# Swapping nanobody residues against a YcfA family protein

A small alanine near the end of a helix sat at the heart of this site, with neighbouring residues of one nanobody loop gathered around its methyl group and backbone. It belonged to the target, a YcfA family protein from Cyanophyceae. All structures and binding changes described here were computed predictions, and none was measured.

Target sequence: MGKLSKLVKYLLSRPPEARFEEISYVLEAFGYQETRVRGSHHAFENEQGEVIIIPKKGGKKVKRTYIEETIRLLDLENWQDEN

Starting nanobody (VHH): EVQLVESGGGVVQPGGSLRLSCAASGFTISDYVMYWYRQAAGIERELIATITVIGKTRYVDSVKGRFTISRDNSENTMYLQMNSLRAEDTGLYYCARSDYGYRGGRYWGQGTLVTVSS

In silico complex, binder last:
Amino acid sequence: MGKLSKLVKYLLSRPPEARFEEISYVLEAFGYQETRVRGSHHAFENEQGEVIIIPKKGGKKVKRTYIEETIRLLDLENWQDEN
Amino acid sequence: EVQLVESGGGVVQPGGSLRLSCAASGFTISDYVMYWYRQAAGIERELIATITVIGKTRYVDSVKGRFTISRDNSENTMYLQMNSLRAEDTGLYYCARSDYGYRGGRYWGQGTLVTVSS
């Protein structure tokens, strides 16, 4: 099981929080790139211009609410590792 | 230790083709977003191509339709196929790996020189 598949499985467990770099990695894996930071709010954008804002708690963590938003945005429940 | 080694650069006439390689070690290339950059004399490094973990590709407009980024996961190697080369494509070409979503952070190779001259 590759790194992306392990992290997707972890996020699908809907932990109370995850590390920011874990959310960032998954978003980038699906074609989002961090474009702007204002305070604790990190904006990620794909090539179609769709944006998700990820608030960073305590400079390191992302709360469950935003883990769930990432799951829904990327449709991770239905994603299959083709690798 | 993360290492990236570019190869395949050389001298080519306008309209010609080259295929660049980026051999990766210390990590699995398919686990990371990978990039090609180039740097012409007197200009900052320019991102020209991206391939994501799920295989999506992106290109800057100046190379769209002429350059193709790809990877061979069994060889842990990324490629840049460059066709219809122009004098303005001359420069040092670098492969790079994402640094876990940290914007501005990259692991870099040493570069391979591409010269397009008549």
């Amino acid at each position: 099981m590759g790194k992306l598949s392990k992290l997707v499985k972890y996020l699908l467990s809907r932990p109370p929080e995850a590390r920011f770099e874990e959310i960032s990695y998954v978003l980038e894996a699906f074609g989002y790139q961090e474009t702007r930071v204002r305070g604790s709010h990190h904006a990620f954008e794909n090539e179609q211009g769709e944006v998700i804002i990820i608030p960073k708690k305590g400079g390191k963590k992302v709360k469950r609410t935003y883990i769930e938003e990432t799951i829904r945005l990327l449709d991770l429940e239905n994603w299959q590792d083709e690798n | 230790e993360v290492q990236l080694v570019e190869s395949g650069g050389g001298v080519v006439q306008p309209g010609g083709s080259l295929r660049l390689s980026c051999a990766a070690s210390g990590f699995t290339i398919s686990d990371y977003v990978m990039y090609w950059y180039r740097q012409a004399a007197g200009i900052e490094r320019e991102l020209i191509a991206t391939i994501t973990v799920i295989g999506k590709t992106r290109y800057v407009d100046s190379v769209k339709g002429r350059f193709t980024i790809s990877r061979d996961n069994s060889e842990n190697t990324m490629y840049l196929q460059m066709n219809s080369l122009r004098a303005e494509d001359t420069g040092l070409y670098y492969c790079a790996r994402s640094d876990y979503g940290y914007r501005g952070g990259r692991y870099w190779g040493q570069g391979t020189l591409v010269t397009v001259s008549s």

Numbering is sequential along each chain and follows no antibody scheme.

That alanine was target A29. From the binder's CDR2, T52 and I54 hydrogen-bonded to its backbone, V53 rested against it and target L4, and I54 covered it and target F30. Binder R58 bonded to the backbone of target G31 and formed a salt bridge with target E47. In CDR1, D31 held target K3 and Y25, and V33 lay against target E28. In CDR3, R103 met target E34.

## Step 1: D31->Y and Y100->W

Binder D31 lay against target K3 and bonded to its backbone, while Y100 in CDR3 only grazed target K3, E21 and S24. With both enlarged, the variant scored below the start and was dropped.

It could not be placed reliably on the target. Losing the aspartate's hydrogen bond was one plausible cost, but either bulky ring could have contributed.

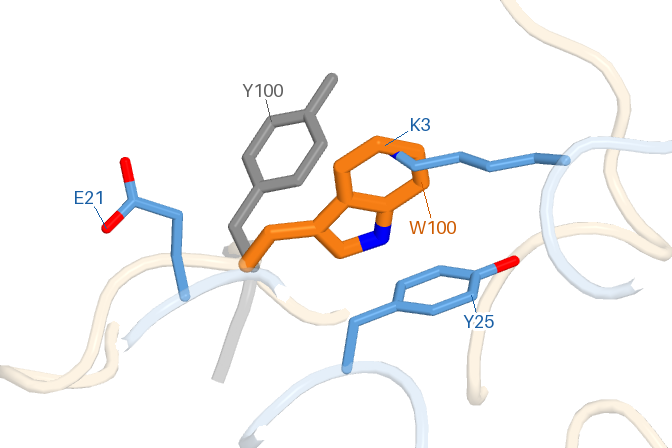
Y100->W laid onto the earlier design's pose, with the old side chain in gray, the new one in orange and target K3, E21 and Y25 in blue. Each close-up shows one of several predicted models, with close polar atoms joined by dashes; a bond that most other predictions lack is treated as absent in the text.

## Step 2: Y32->Q and I54->F

Binder Y32 in CDR1 brushed target K3, and I54 sat against target A29 and F30. The pair of swaps underperformed the start in silico.

No dependable binding arrangement emerged. A rigid phenyl ring may have fitted poorly where the two backbones met, although its effect could not be separated from the glutamine's.

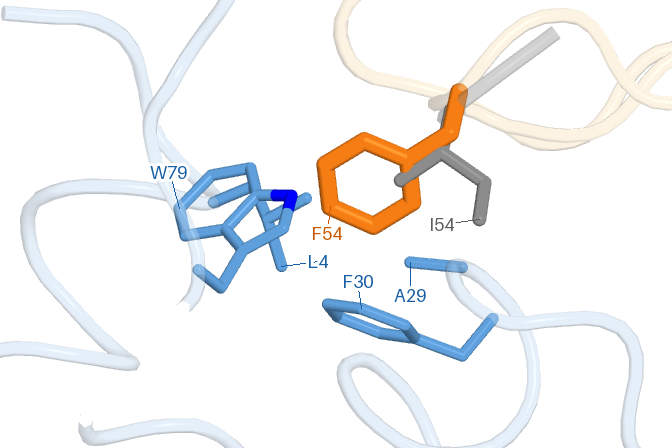
I54->F overlaid on the earlier pose, beside target L4, A29, F30 and W79.

## Step 3: I54->V

This swap trimmed one carbon from the binder side chain covering target A29 and F30. The result was inferior to the start by the score.

Its placement was uncertain. Since valine keeps isoleucine's branching, the loss suggested that the extra nonpolar reach mattered.

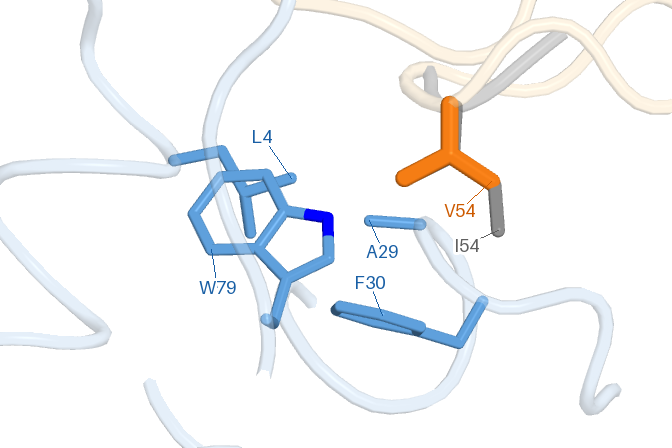
I54->V with target L4, A29, F30 and W79.

## Step 4: Y35->W

Binder Y35 in CDR1 made only glancing contact with target Q33. Tryptophan here scored below the starting design.

There were no trustworthy new contacts to explain why. The larger ring may have been hard to accommodate beside the binder's own loops.

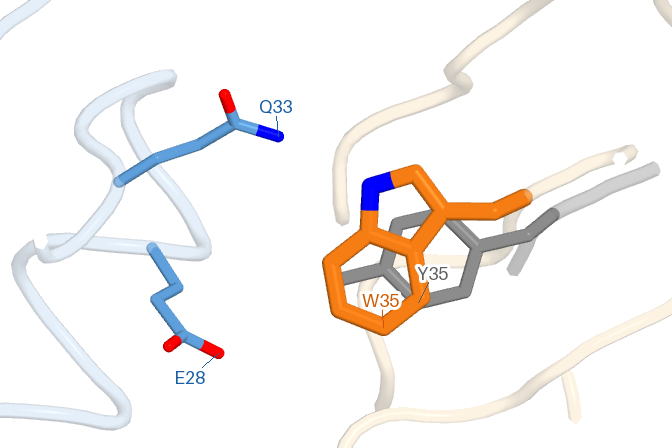
Y35->W near target E28 and Q33.

## Step 5: V33->H and Y35->S

Binder V33 leaned on target E28, and Y35 skimmed target Q33. Making the first larger and the second smaller gave a design that was predicted to bind more weakly than the start.

The model settled on no clear pose. Histidine can pair with glutamate, but nothing showed that it did here, and either swap could have caused the loss.

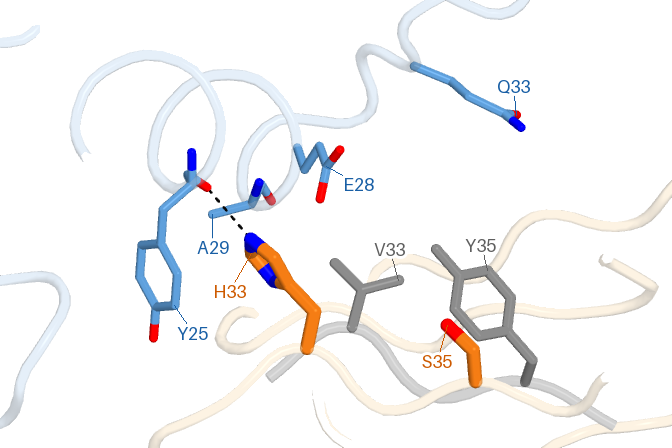
V33->H and Y35->S facing target Y25, E28, A29 and Q33.

## Step 6: I54->L

Binder I54, on target A29 and F30, was exchanged for its isomer. Leucine underperformed the start in silico.

The binding geometry was again unresolved. Leucine has the same size and similar greasiness but branches one carbon farther out, so this position seemed sensitive to shape as well as volume.

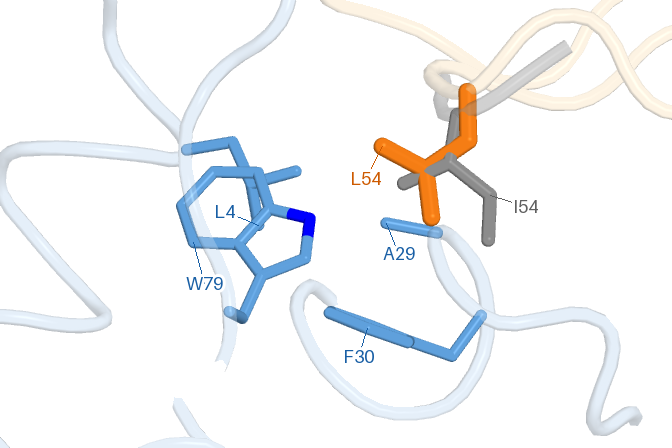
I54->L alongside target L4, A29, F30 and W79.

## Step 7: S30->N and T52->G

Binder S30 in CDR1 had no lasting contact with the target, whereas T52 bonded to the backbone of target A29. By the score, the double swap was inferior to the start.

It yielded no reliable pose. Glycine removes the side chain and loosens the backbone, which might have unsettled CDR2, though the asparagine was never tested alone.

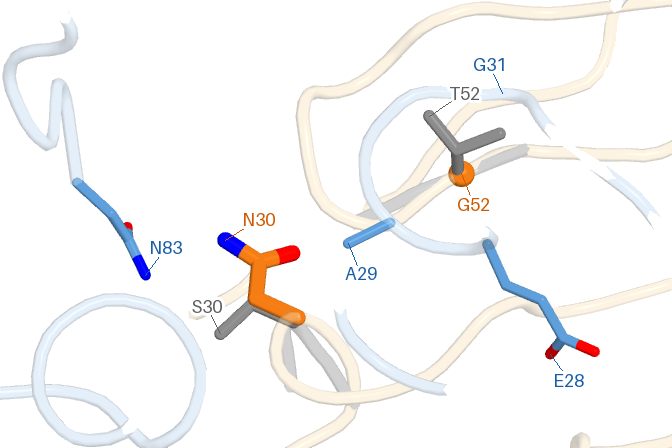
T52->G and S30->N laid onto the earlier pose, with target E28, A29, G31 and N83.

## Step 8: K56->W and G101->M

Binder K56 in CDR2 just reached target F30, and G101 in CDR3 had no consistent partner. With large hydrophobic residues at both, the variant scored below the start, which remained the running best.

The complex was too uncertain to reveal a cause. Offering target F30 an aromatic neighbour did not pay off in this combination.

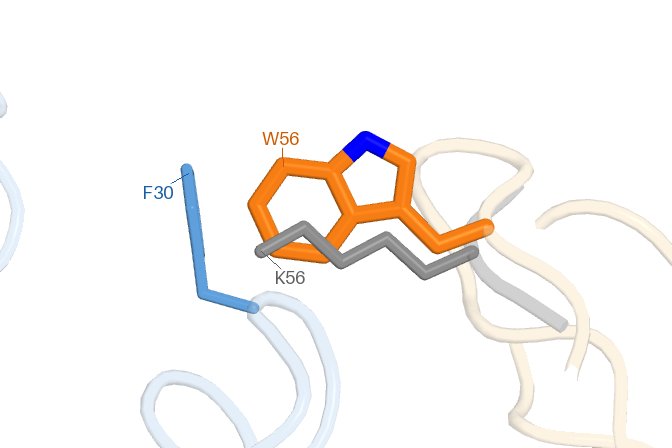
K56->W next to target F30.

## Step 9: T52->V

Binder T52 hydrogen-bonded to the backbone of target A29, and valine replaced its hydroxyl with a methyl. This design scored far above the start and became the running best.

V52 nestled against target A29 and G31. Alanine and glycine leave a shallow surface that a compact nonpolar group can cover, and that fit was probably worth more than the hydrogen bond, since burying a hydroxyl means stripping away its water. The glycine in step 7 would have supplied neither interaction.

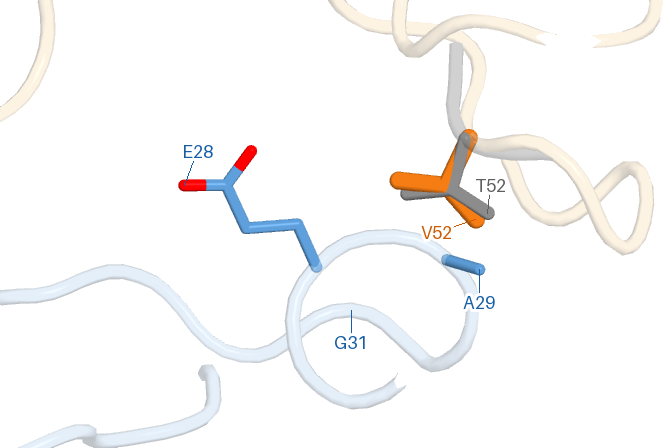
T52->V with target E28, A29 and G31.

## Step 10: V52->T and V53->P

Binder V52 covered target A29 and G31, while V53 contacted target L4 and A29. The variant was predicted to bind far more weakly than the running best, so both valines stayed.

No convincing pose remained. Undoing step 9 could have accounted for a large loss by itself, which left the proline's effect unknown.

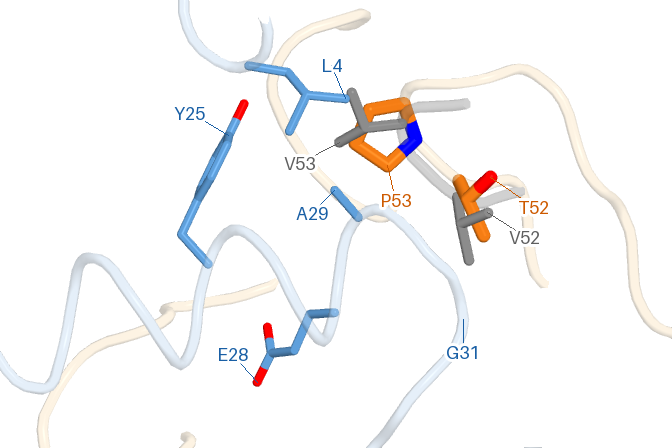
V53->P and V52->T superimposed on the earlier pose, with target L4, Y25, E28, A29 and G31.

## Step 11: Y32->L and R58->G

In the running best, binder Y32 hydrogen-bonded to target K3, and R58 formed its salt bridge with target E47. The two swaps underperformed in silico and were discarded.

L32 had no persistent contact, and G58 hardly reached target E47. Each swap removed a polar interaction without replacing it, so both may have contributed.

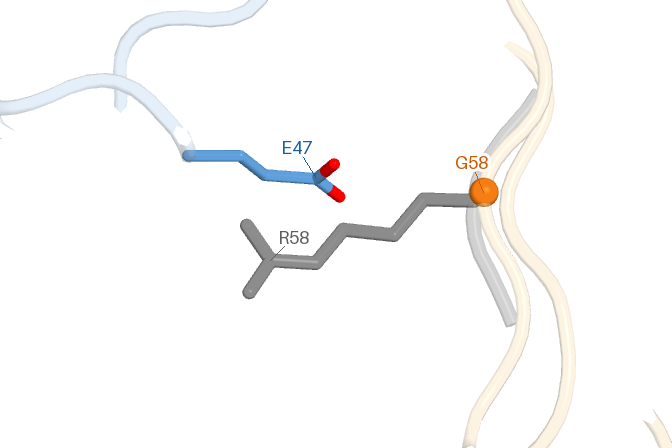
R58->G opposite target E47.

## Step 12: Y100->F

Binder Y100 now hydrogen-bonded to target K3 and lay against target Y25. Removing its hydroxyl left the score about level, and the running best kept tyrosine.

F100 rested on target Y25 and E28. The bond to target K3 disappeared, as did one from binder S98 to target E28. The ring's contacts may have offset those losses, or the bonds may have been worth little.

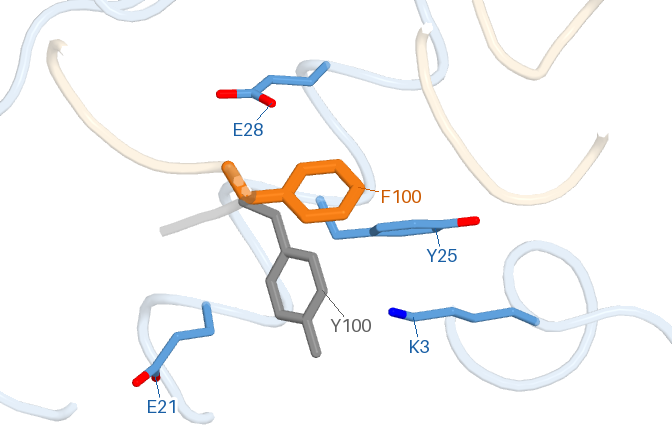
Y100->F among target K3, E21, Y25 and E28.

## Step 13: Y102->I and R103->S

In CDR3, binder Y102 had no stable target contact, and R103 by now only grazed target E34 and V37. The new pair was superior by the score, and both swaps were carried forward.

I102 also lacked a steady partner, but S103 hydrogen-bonded to target E34. Elsewhere, binder D31 regained its bond to the backbone of target K3, binder Y32 settled against that lysine, and binder Y100 reached target S24. Smaller side chains may have let the loops seat better, though neither swap could take the credit alone.

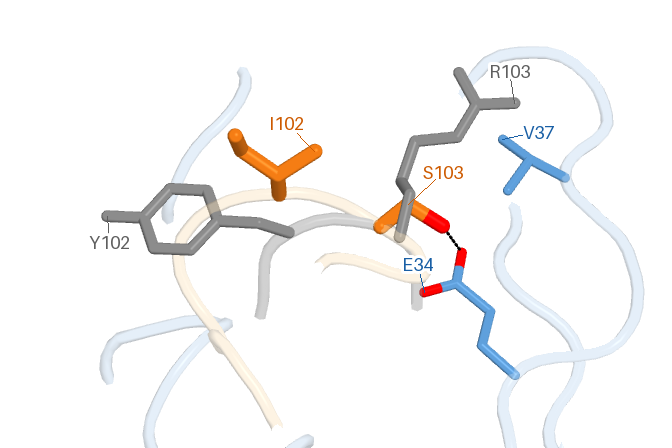
R103->S and Y102->I with target E34 and V37.

## Step 14: I54->V and Y100->F

Binder I54 shared a backbone hydrogen bond with target A29 and touched target F30, while Y100 spread across target E21, S24, Y25 and E28. This variant scored far below the running best and was set aside.

V54 kept the backbone bond and contacted target A29, F30 and W79, but F100 retained only target Y25 and E28. Binder D31 lost its bond to target K3, binder Y32 slipped off that lysine, and binder S98 lost its bond to target E28. Steps 3 and 12 made valine the likelier culprit, although the background had changed. Touching more residues evidently did not guarantee a better fit.

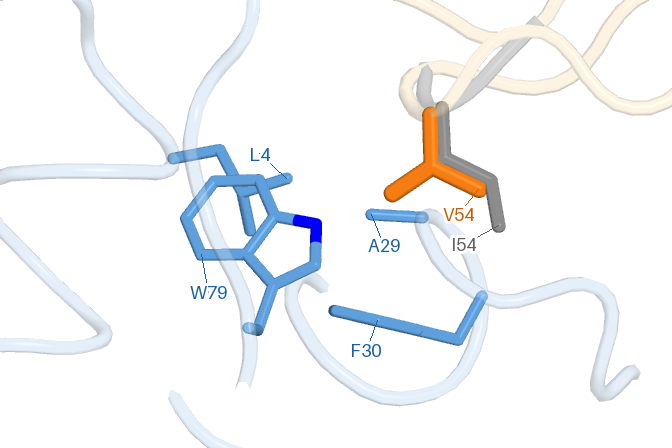
I54->V shown against target L4, A29, F30 and W79.

## Step 15: Y100->F and G105->P

Binder Y100 again started on target E21, S24, Y25 and E28, and G105 in CDR3 made no regular contact. Together, these swaps outperformed the running best in silico and replaced it.

The pose shifted, putting F100 among target K3, L7, E21, E22 and Y25. The backbones of binder G101 and S103 gained hydrogen bonds to target S24 and E28 respectively, and binder I54 closed onto target A29. In exchange, binder Y32 left target K3, and binder S98 and S103 lost their respective bonds to target E28 and E34.

P105 had no steady contact itself. Since phenylalanine alone had been neutral earlier, proline may have restrained CDR3 in a shape that suited the hydroxyl-free ring, but it was never tried separately.

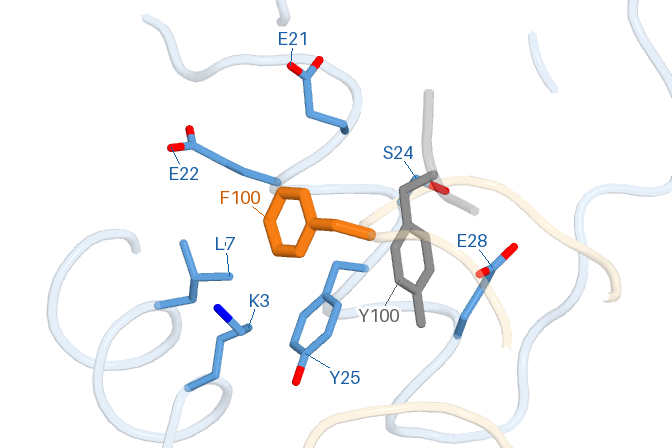
Y100->F with target K3, L7, E21, E22, S24, Y25 and E28.

## Step 16: F100->K and S103->H

Binder F100 occupied the patch around target L7 and Y25, and S103 bonded to target E28 through both backbone and side chain. The variant was far inferior by the score, and neither swap was kept.

K100 only brushed target K3, E21 and Y25, while H103 lay against target E34 and bonded to it. Despite the nearby glutamates, the patch seemed to prefer a ring to a positive charge, though losing the bonds to target E28 could also have mattered.

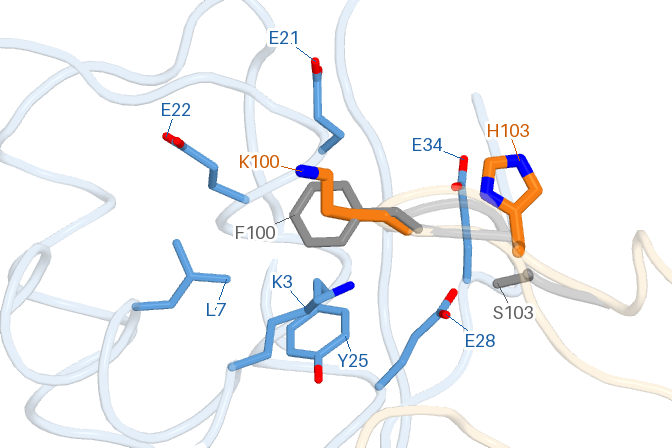
F100->K and S103->H with target K3, L7, E21, E22, Y25, E28 and E34.

## The resulting design: T52->V, Y100->F, Y102->I, R103->S and G105->P

The overall best came from step 15. It scored far above the start, and its interface was predicted with confidence.

Final sequence: EVQLVESGGGVVQPGGSLRLSCAASGFTISDYVMYWYRQAAGIERELIATIVVIGKTRYVDSVKGRFTISRDNSENTMYLQMNSLRAEDTGLYYCARSDFGISGPRYWGQGTLVTVSS

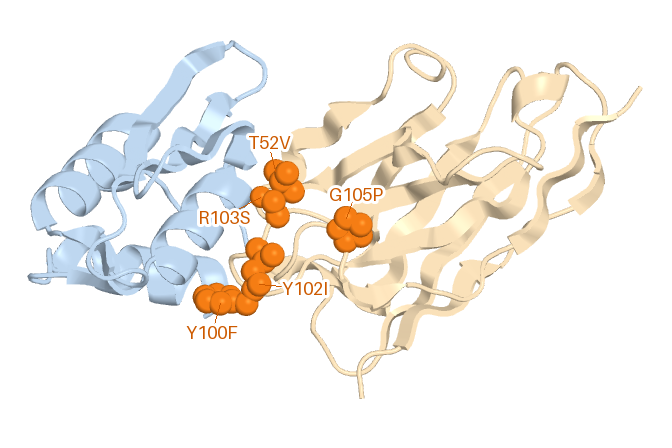
The whole final complex, with the target in pale blue, the binder in pale orange and side chains that differ from the start as orange spheres.

## What this target wanted from a binder

The predictions favored compact, branched, nonpolar CDR2 side chains around target A29: valines at binder positions 52 and 53, and isoleucine at 54. The clearest evidence came from single swaps, in which valine far outscored threonine at 52 and neither valine nor leucine matched isoleucine at 54.

In CDR3, they favored an aromatic ring at 100 against target Y25, best as phenylalanine together with P105, and a small hydrogen-bonding serine at 103 together with I102. Binder D31 held target K3 and Y25, binder V33 covered target E28, and the long side chain of binder R58 reached target G31, Q33 and E47.

The predictions disfavored tryptophan at binder position 35. With less certainty, because the swaps came in pairs, they also argued against glycine at 52 or 58, lysine at 100, and bulky replacements at 31, 33, 54, 56 or 101.